# Side-chain substitutions in a minibinder against a ribonuclease P protein

The starting design is a helical minibinder of 91 residues, modelled against the ribonuclease P protein component of Helicobacter hepaticus.

Target sequence: MARLDTLKNKAEFDFVYRNAQRFFHKDFVLYMLKFSSIRESYPLRQQRIFQSIQSRNAKLHLGLSVSRKIGKAYMRNLIKRRIKAIAYENCADFKDVIFLIVVKEGIREMDFATLKNNLLASFIKMYNAKKTRNIRVLHQISHYAG

Starting design: DEEEDEKNLEKWEQAVLDLMDQIVIVETGGGDNDYFRSPAKKYTKKKIEKSLKKVEKLFKKLSKKTQKEIKKAHKLLVKTSKKKIKKLFKN

The binder's helices 1 and 4 rest against a target helix carrying V137, L138, I141 and Y144. Helix 1 also crosses the target's strands at R22, F24 and V29. The following loop and helix 2 reach target F13 and basic residues including R68 and K80.

Every structure and outcome here comes from computational prediction, with no binding measured. Each mutant is compared with the baseline, the best design so far.

## E to N at position 6

Problem: What does E to N at position 6, early in helix 1, do?

Solution: Predicted affinity holds steady, and the baseline stays. Neutral asparagine gives up the salt bridge to target R133, while binder D18 gains one to target R22. The original pairing seems dispensable or easily offset.

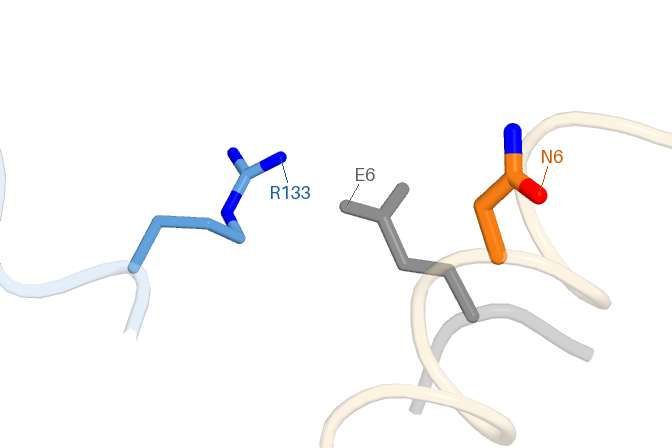
E to N at position 6 beside target R133, with the old side chain gray, the new one orange and target residues blue. Throughout, dashed lines are the polar contacts of just the one model drawn; a bond that most other predictions lack is treated as absent in the text.

## D to E at position 34

Problem: How does D to E at position 34, in helix 2, fare?

Solution: The modelled interaction is about as strong as before, so D34 stays. Aspartate forms salt bridges with target K80 and K84. Glutamate carries the same charge on a longer arm and keeps only the K84 pairing.

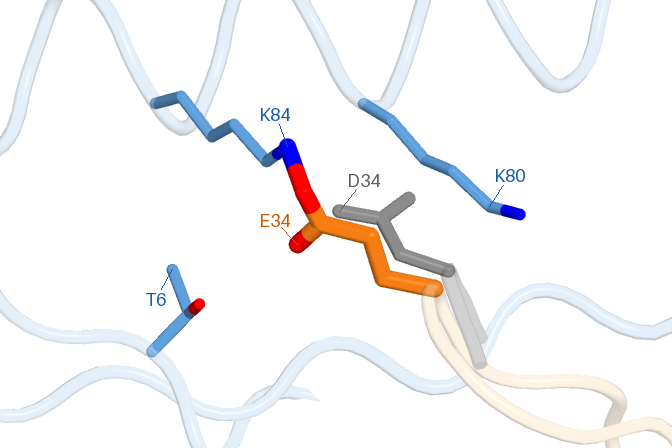
D to E at position 34, with target T6, K80 and K84.

## L to E at position 17

Problem: What follows from L to E at position 17, in helix 1?

Solution: Predicted affinity hardly moves, and L17 remains. Leucine only grazes target R22, whereas glutamate lies against target R22 and V137 and forms salt bridges with R22 and R136. Binder E6 loses its bridge to target R133. Added charge pairs do not guarantee a net gain.

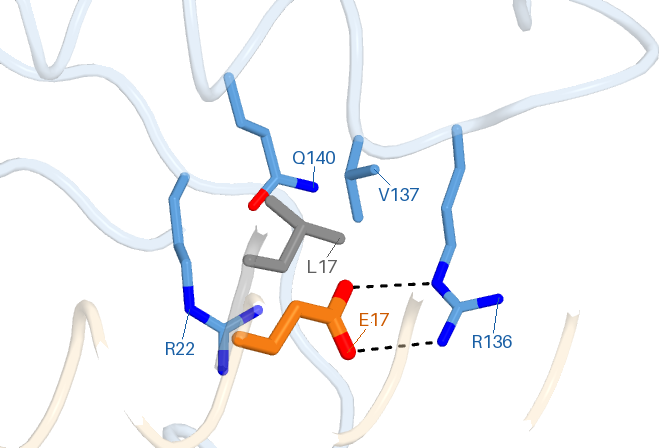
L to E at position 17, with target R22, R136, V137 and Q140.

## F to Q at position 36

Problem: Does F to Q at position 36, in helix 2, make a difference?

Solution: The modelled interaction is essentially unchanged, and the baseline stands. The ring lies against target N9, K10 and F13, while polar glutamine keeps only K10. In this arrangement, the aromatic contacts appear to contribute little.

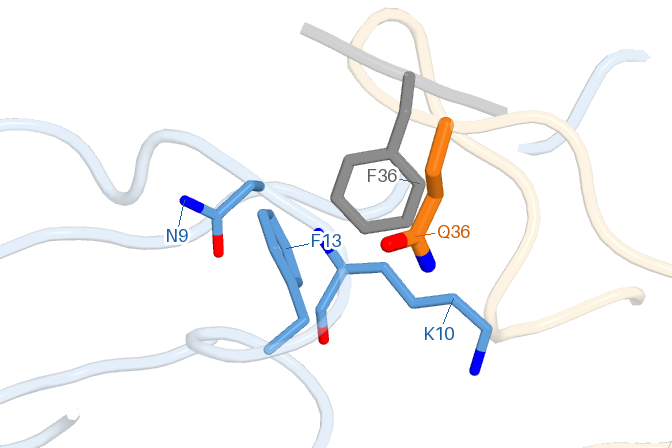
F to Q at position 36, with target N9, K10 and F13.

## D to E at position 32

Problem: What happens with D to E at position 32, in the loop after helix 1?

Solution: Predicted affinity stays level, so D32 is retained. Aspartate makes a backbone hydrogen bond with target V66 and a salt bridge with target R68. Glutamate finds no lasting partner, and the binder shifts. The contacts do not explain why this costs so little.

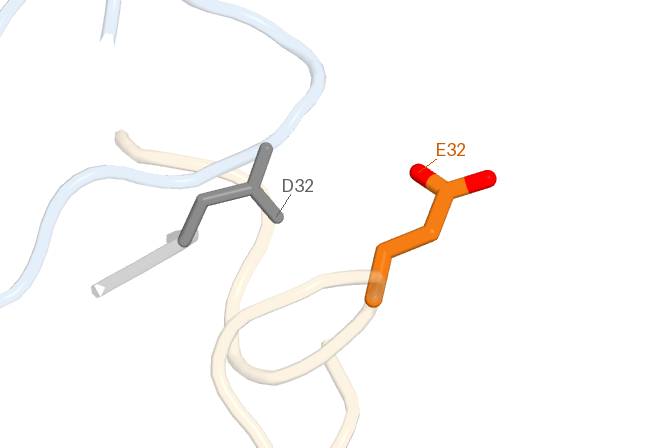
D to E at position 32, with the old binder overlaid on the new pose and no target residue near enough to draw.

## N to I at position 33

Problem: What is the effect of N to I at position 33, in the same loop?

Solution: The mutant matches the baseline in predicted affinity and is set aside. Asparagine rests on target F13, while branched, nonpolar isoleucine only brushes target F13, L64 and K80. Its binder neighbours D32 and D34 lose their salt bridges to target R68 and K80, respectively.

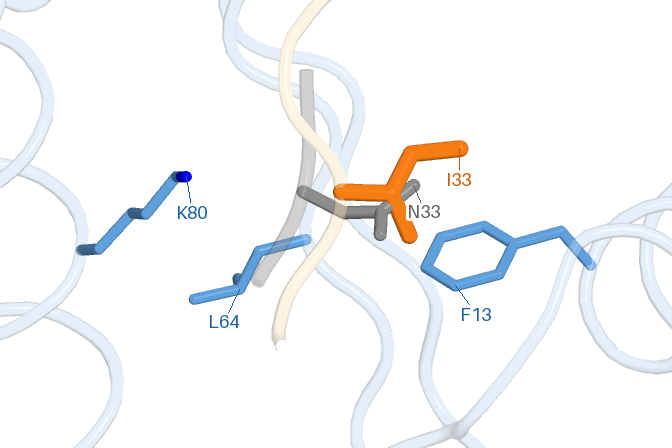
N to I at position 33, with target F13, L64 and K80.

## M to E at position 20

Problem: How does the design respond to M to E at position 20, in helix 1?

Solution: The modelled interaction keeps its strength, and M20 stays. Both side chains lie against target F24 and Y144, and glutamate adds a hydrogen bond to target Q140. That bond may offset the cost of placing a charge beside aromatic rings.

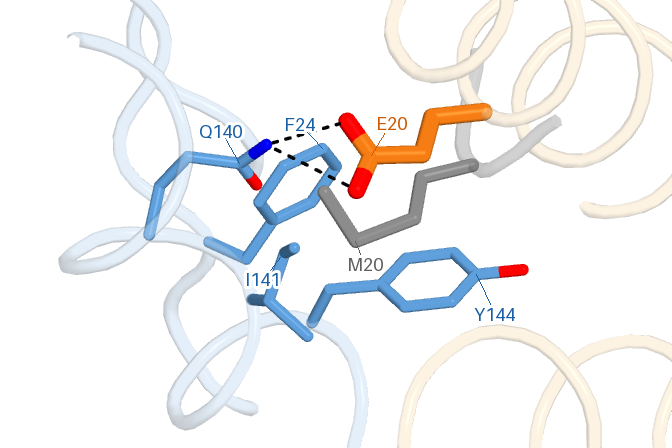
M to E at position 20, with target F24, Q140, I141 and Y144.

## R to Q at position 37

Problem: What comes of R to Q at position 37, in helix 2?

Solution: There is no clear change in predicted affinity, so R37 remains. Arginine sits against target R68 despite their like charges. Glutamine removes the repulsion but also most of the contact, and these effects may cancel.

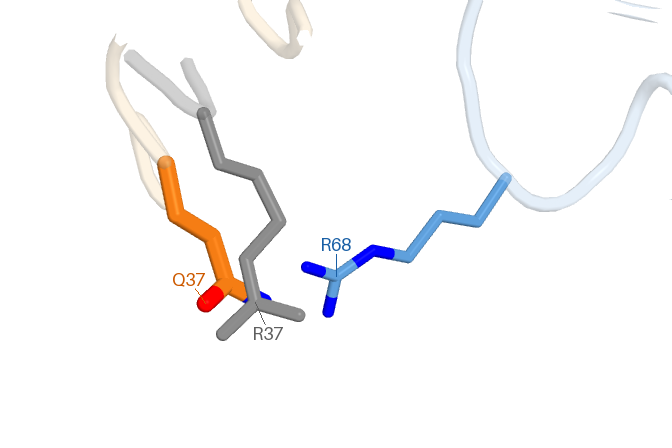
R to Q at position 37, with target R68.

## D to L at position 34

Problem: How does D to L at position 34, in helix 2, compare with the baseline?

Solution: Predicted affinity is much the same, and the substitution is dropped. Leucine trades salt bridges with target K80 and K84 for packing against target T6, L64 and K80. With aspartate, glutamate and leucine faring alike, charge here appears optional.

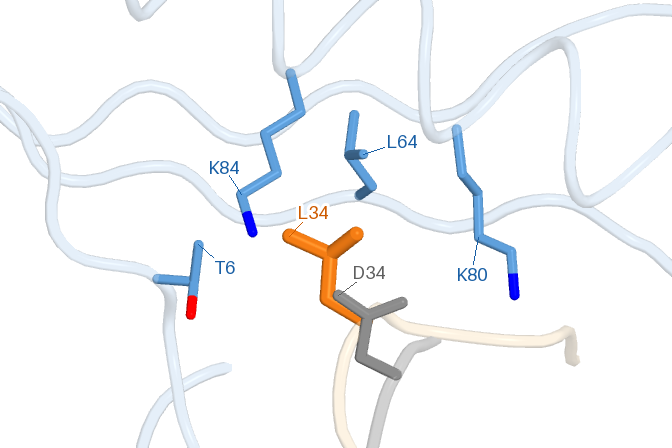
D to L at position 34, with target T6, L64, K80 and K84.

## N to A at position 33

Problem: What does N to A at position 33, in the loop before helix 2, do?

Solution: Predicted affinity rises, and this mutant becomes the baseline. Alanine gives up asparagine's contact with target F13 and only skims target R68. Nearby, binder Y35 leaves target T6, L7 and K8, while binder R37 reaches target Y17 and hydrogen bonds to Y31, though it also nears the positive R22. Since isoleucine brings no gain, small size may be what lets this segment settle differently.

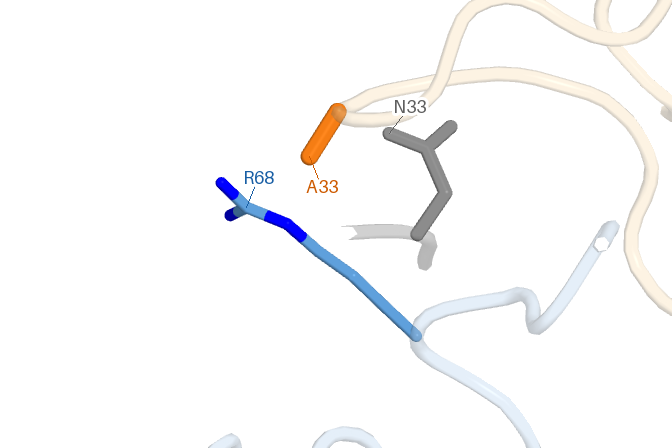
N to A at position 33 beside target R68, with the old binder overlaid on the new pose.

## Y to F at position 35

Problem: Does Y to F at position 35, in helix 2, alter the prediction?

Solution: The modelled interaction is neither clearly stronger nor weaker, so Y35 stays. Either ring rests on target F13, suggesting that the tyrosine hydroxyl adds little in this baseline.

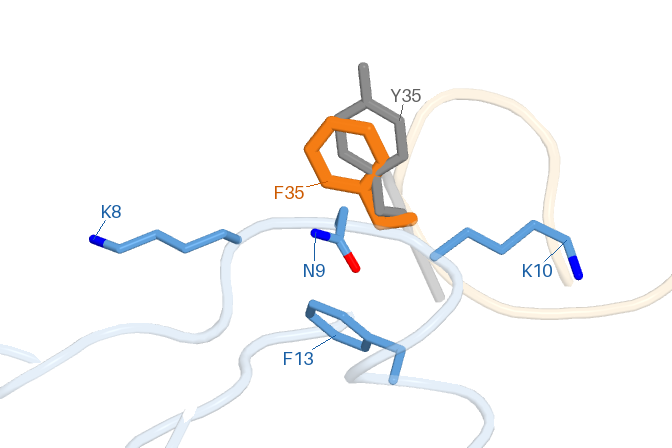
Y to F at position 35, with target K8, N9, K10 and F13.

## D to A at position 21

Problem: What happens with D to A at position 21, in helix 1?

Solution: The modelled interaction gets stronger, and A21 joins A33 in the baseline. Aspartate has a salt bridge to target R22 and a hydrogen bond to target Y31, whereas alanine only lightly meets those residues and F24. The binder shifts, its D18 takes over the bridge to R22, and its L17 and W12 gain contact with target F24 and L138, respectively. A small, uncharged side chain may let the helix seat better.

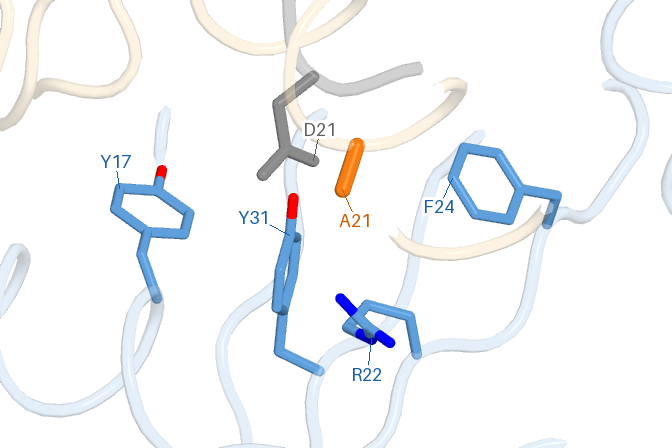
D to A at position 21, with target Y17, R22, F24 and Y31.

## P to Q at position 39

Problem: How does P to Q at position 39, in helix 2, fare?

Solution: Predicted affinity rises, so Q39 is carried forward with A21 and A33. Proline's backbone hydrogen bond to target K10 disappears, and glutamine makes only glancing contact with target Y17. Elsewhere, binder V24 meets target K104, and binder T28 leaves target V102 for S67 and a backbone hydrogen bond with R68. The benefit plausibly comes from releasing proline's constraint on the backbone.

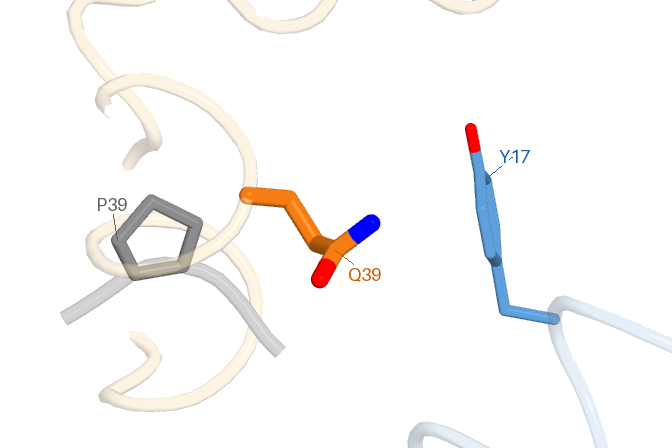
P to Q at position 39, with target Y17.

## V to D at position 24

Problem: What follows from V to D at position 24, in helix 1?

Solution: Predicted affinity falls sharply, and V24 is kept. Valine nestles against target F24, V29 and K104. Aspartate forms a salt bridge with K104 but loses the nonpolar packing, and binder T28 loses its backbone bond to target R68. The charge pair probably cannot repay the cost of putting a carboxylate on a hydrophobic patch.

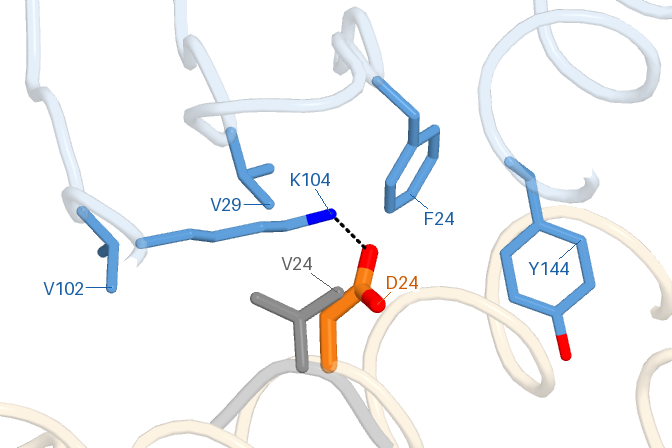
V to D at position 24, with target F24, V29, V102, K104 and Y144.

## E to P at position 13

Problem: What is the effect of E to P at position 13, within helix 1?

Solution: The modelled interaction gets much weaker, and the baseline stands. Glutamate lies against target R133 and V137 and forms a salt bridge with R133. Proline holds no stable contact, and the binder sits differently on the target. Lacking a backbone amide hydrogen, proline probably disrupts the helix, though this mutant cannot separate that effect from the lost contacts.

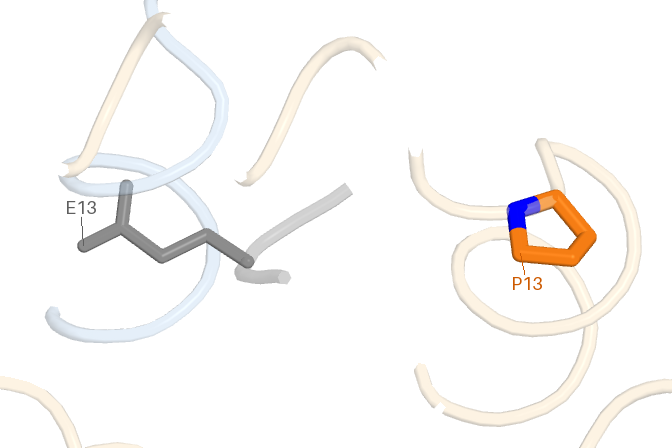
E to P at position 13, with the old binder overlaid on the new pose and no target residue near enough to draw.

## Q to L at position 39

Problem: What comes of Q to L at position 39, in helix 2?

Solution: Predicted affinity is about level, so Q39 remains. Leucine rests more fully on target Y17 than glutamine does, without a clear benefit. This fits the idea that removing proline matters more than which of these side chains replaces it.

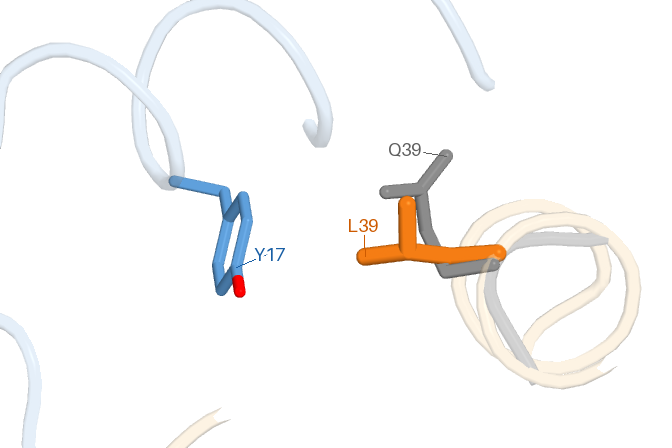
Q to L at position 39, with target Y17.

## Y to S at position 35

Problem: How does the design respond to Y to S at position 35, in helix 2?

Solution: The modelled interaction gets weaker, and Y35 stays. In this baseline, tyrosine spans target K10, F13, D14 and Y17 and hydrogen bonds to D14. Serine keeps that bond and the F13 contact but loses the other packing, and binder F36 comes away from target F13. Given the earlier tolerance of phenylalanine, the ring seems to be the useful part.

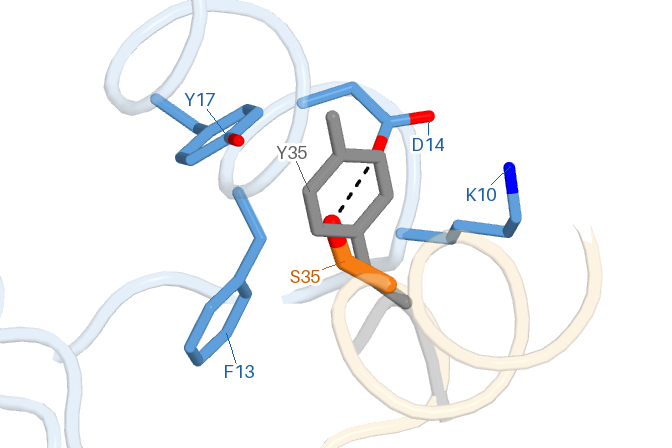
Y to S at position 35, with target K10, F13, D14 and Y17.

## I to L at position 23

Problem: Does I to L at position 23, in helix 1, make a difference?

Solution: Predicted affinity shows no real change, and I23 is retained. Isoleucine leans on target Y144, which the differently branched leucine scarcely reaches. Close packing from this position appears unnecessary.

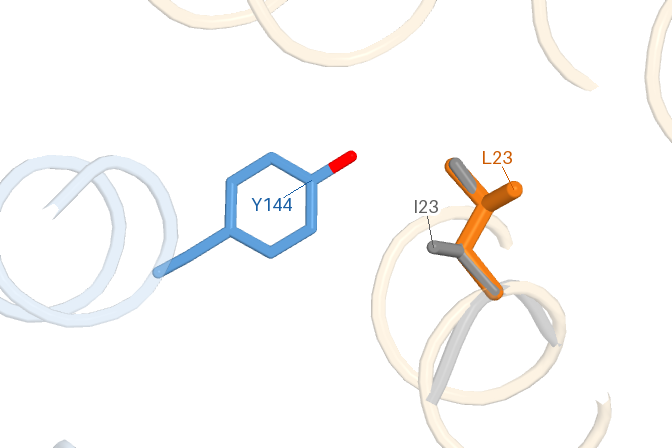
I to L at position 23, with target Y144.

## F to R at position 36

Problem: What does F to R at position 36, in helix 2, do?

Solution: Predicted affinity falls steeply, so F36 stays. The ring now sits among target F13, Y17, S65, L100 and V102, whereas arginine finds no lasting contact. A positive charge probably suits neither this largely nonpolar site nor its basic surroundings. Glutamine is tolerated in the starting design, where the ring sits elsewhere, so the contrast may reflect location as well as chemistry.

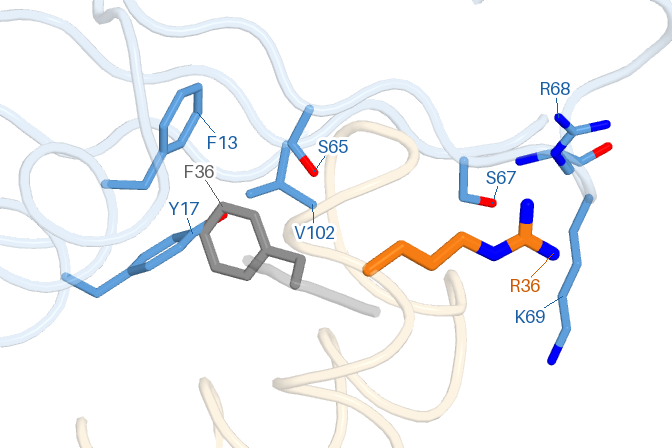
F to R at position 36, with target F13, Y17, S65, S67, R68, K69 and V102.

## The resulting design

The best design combines N to A at position 33, D to A at position 21 and P to Q at position 39. Its predicted affinity is far above that of the starting design, and its interface is modelled with confidence.

Final design: DEEEDEKNLEKWEQAVLDLMAQIVIVETGGGDADYFRSQAKKYTKKKIEKSLKKVEKLFKKLSKKTQKEIKKAHKLLVKTSKKKIKKLFKN

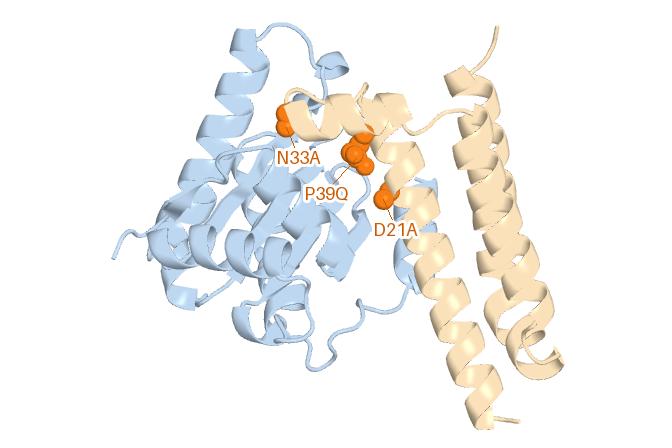
The final complex, with the target pale blue, the binder pale orange and side chains that differ from the start as orange spheres.

## What this target wants from a binder

The predictions favor nonpolar side chains on the target's hydrophobic patches. Binder V24 covers target F24 and V29, binder F36 fills the site around target F13, Y17, L100 and V102, and an aromatic ring at position 35 lies alongside. Binder W12, V16 and helix 4 cover the target helix from V137 to A145, although no substitution tests them.

Around these anchors, the predictions favor alanine at binder positions 21 and 33, and glutamine or leucine over proline at 39. These residues seem to help mainly by letting their neighbours settle against the target. At position 13, they favor glutamate, paired with target R133, over proline.

The substitutions to avoid in the final arrangement are aspartate at 24, arginine at 36, serine at 35 and proline at 13. Although the target surface is rich in basic residues, changing the charge at binder positions 6, 17, 20, 34 or 37 leaves the starting design's predicted affinity about the same. The predictions favor preserving hydrophobic packing and helix geometry over adding salt bridges.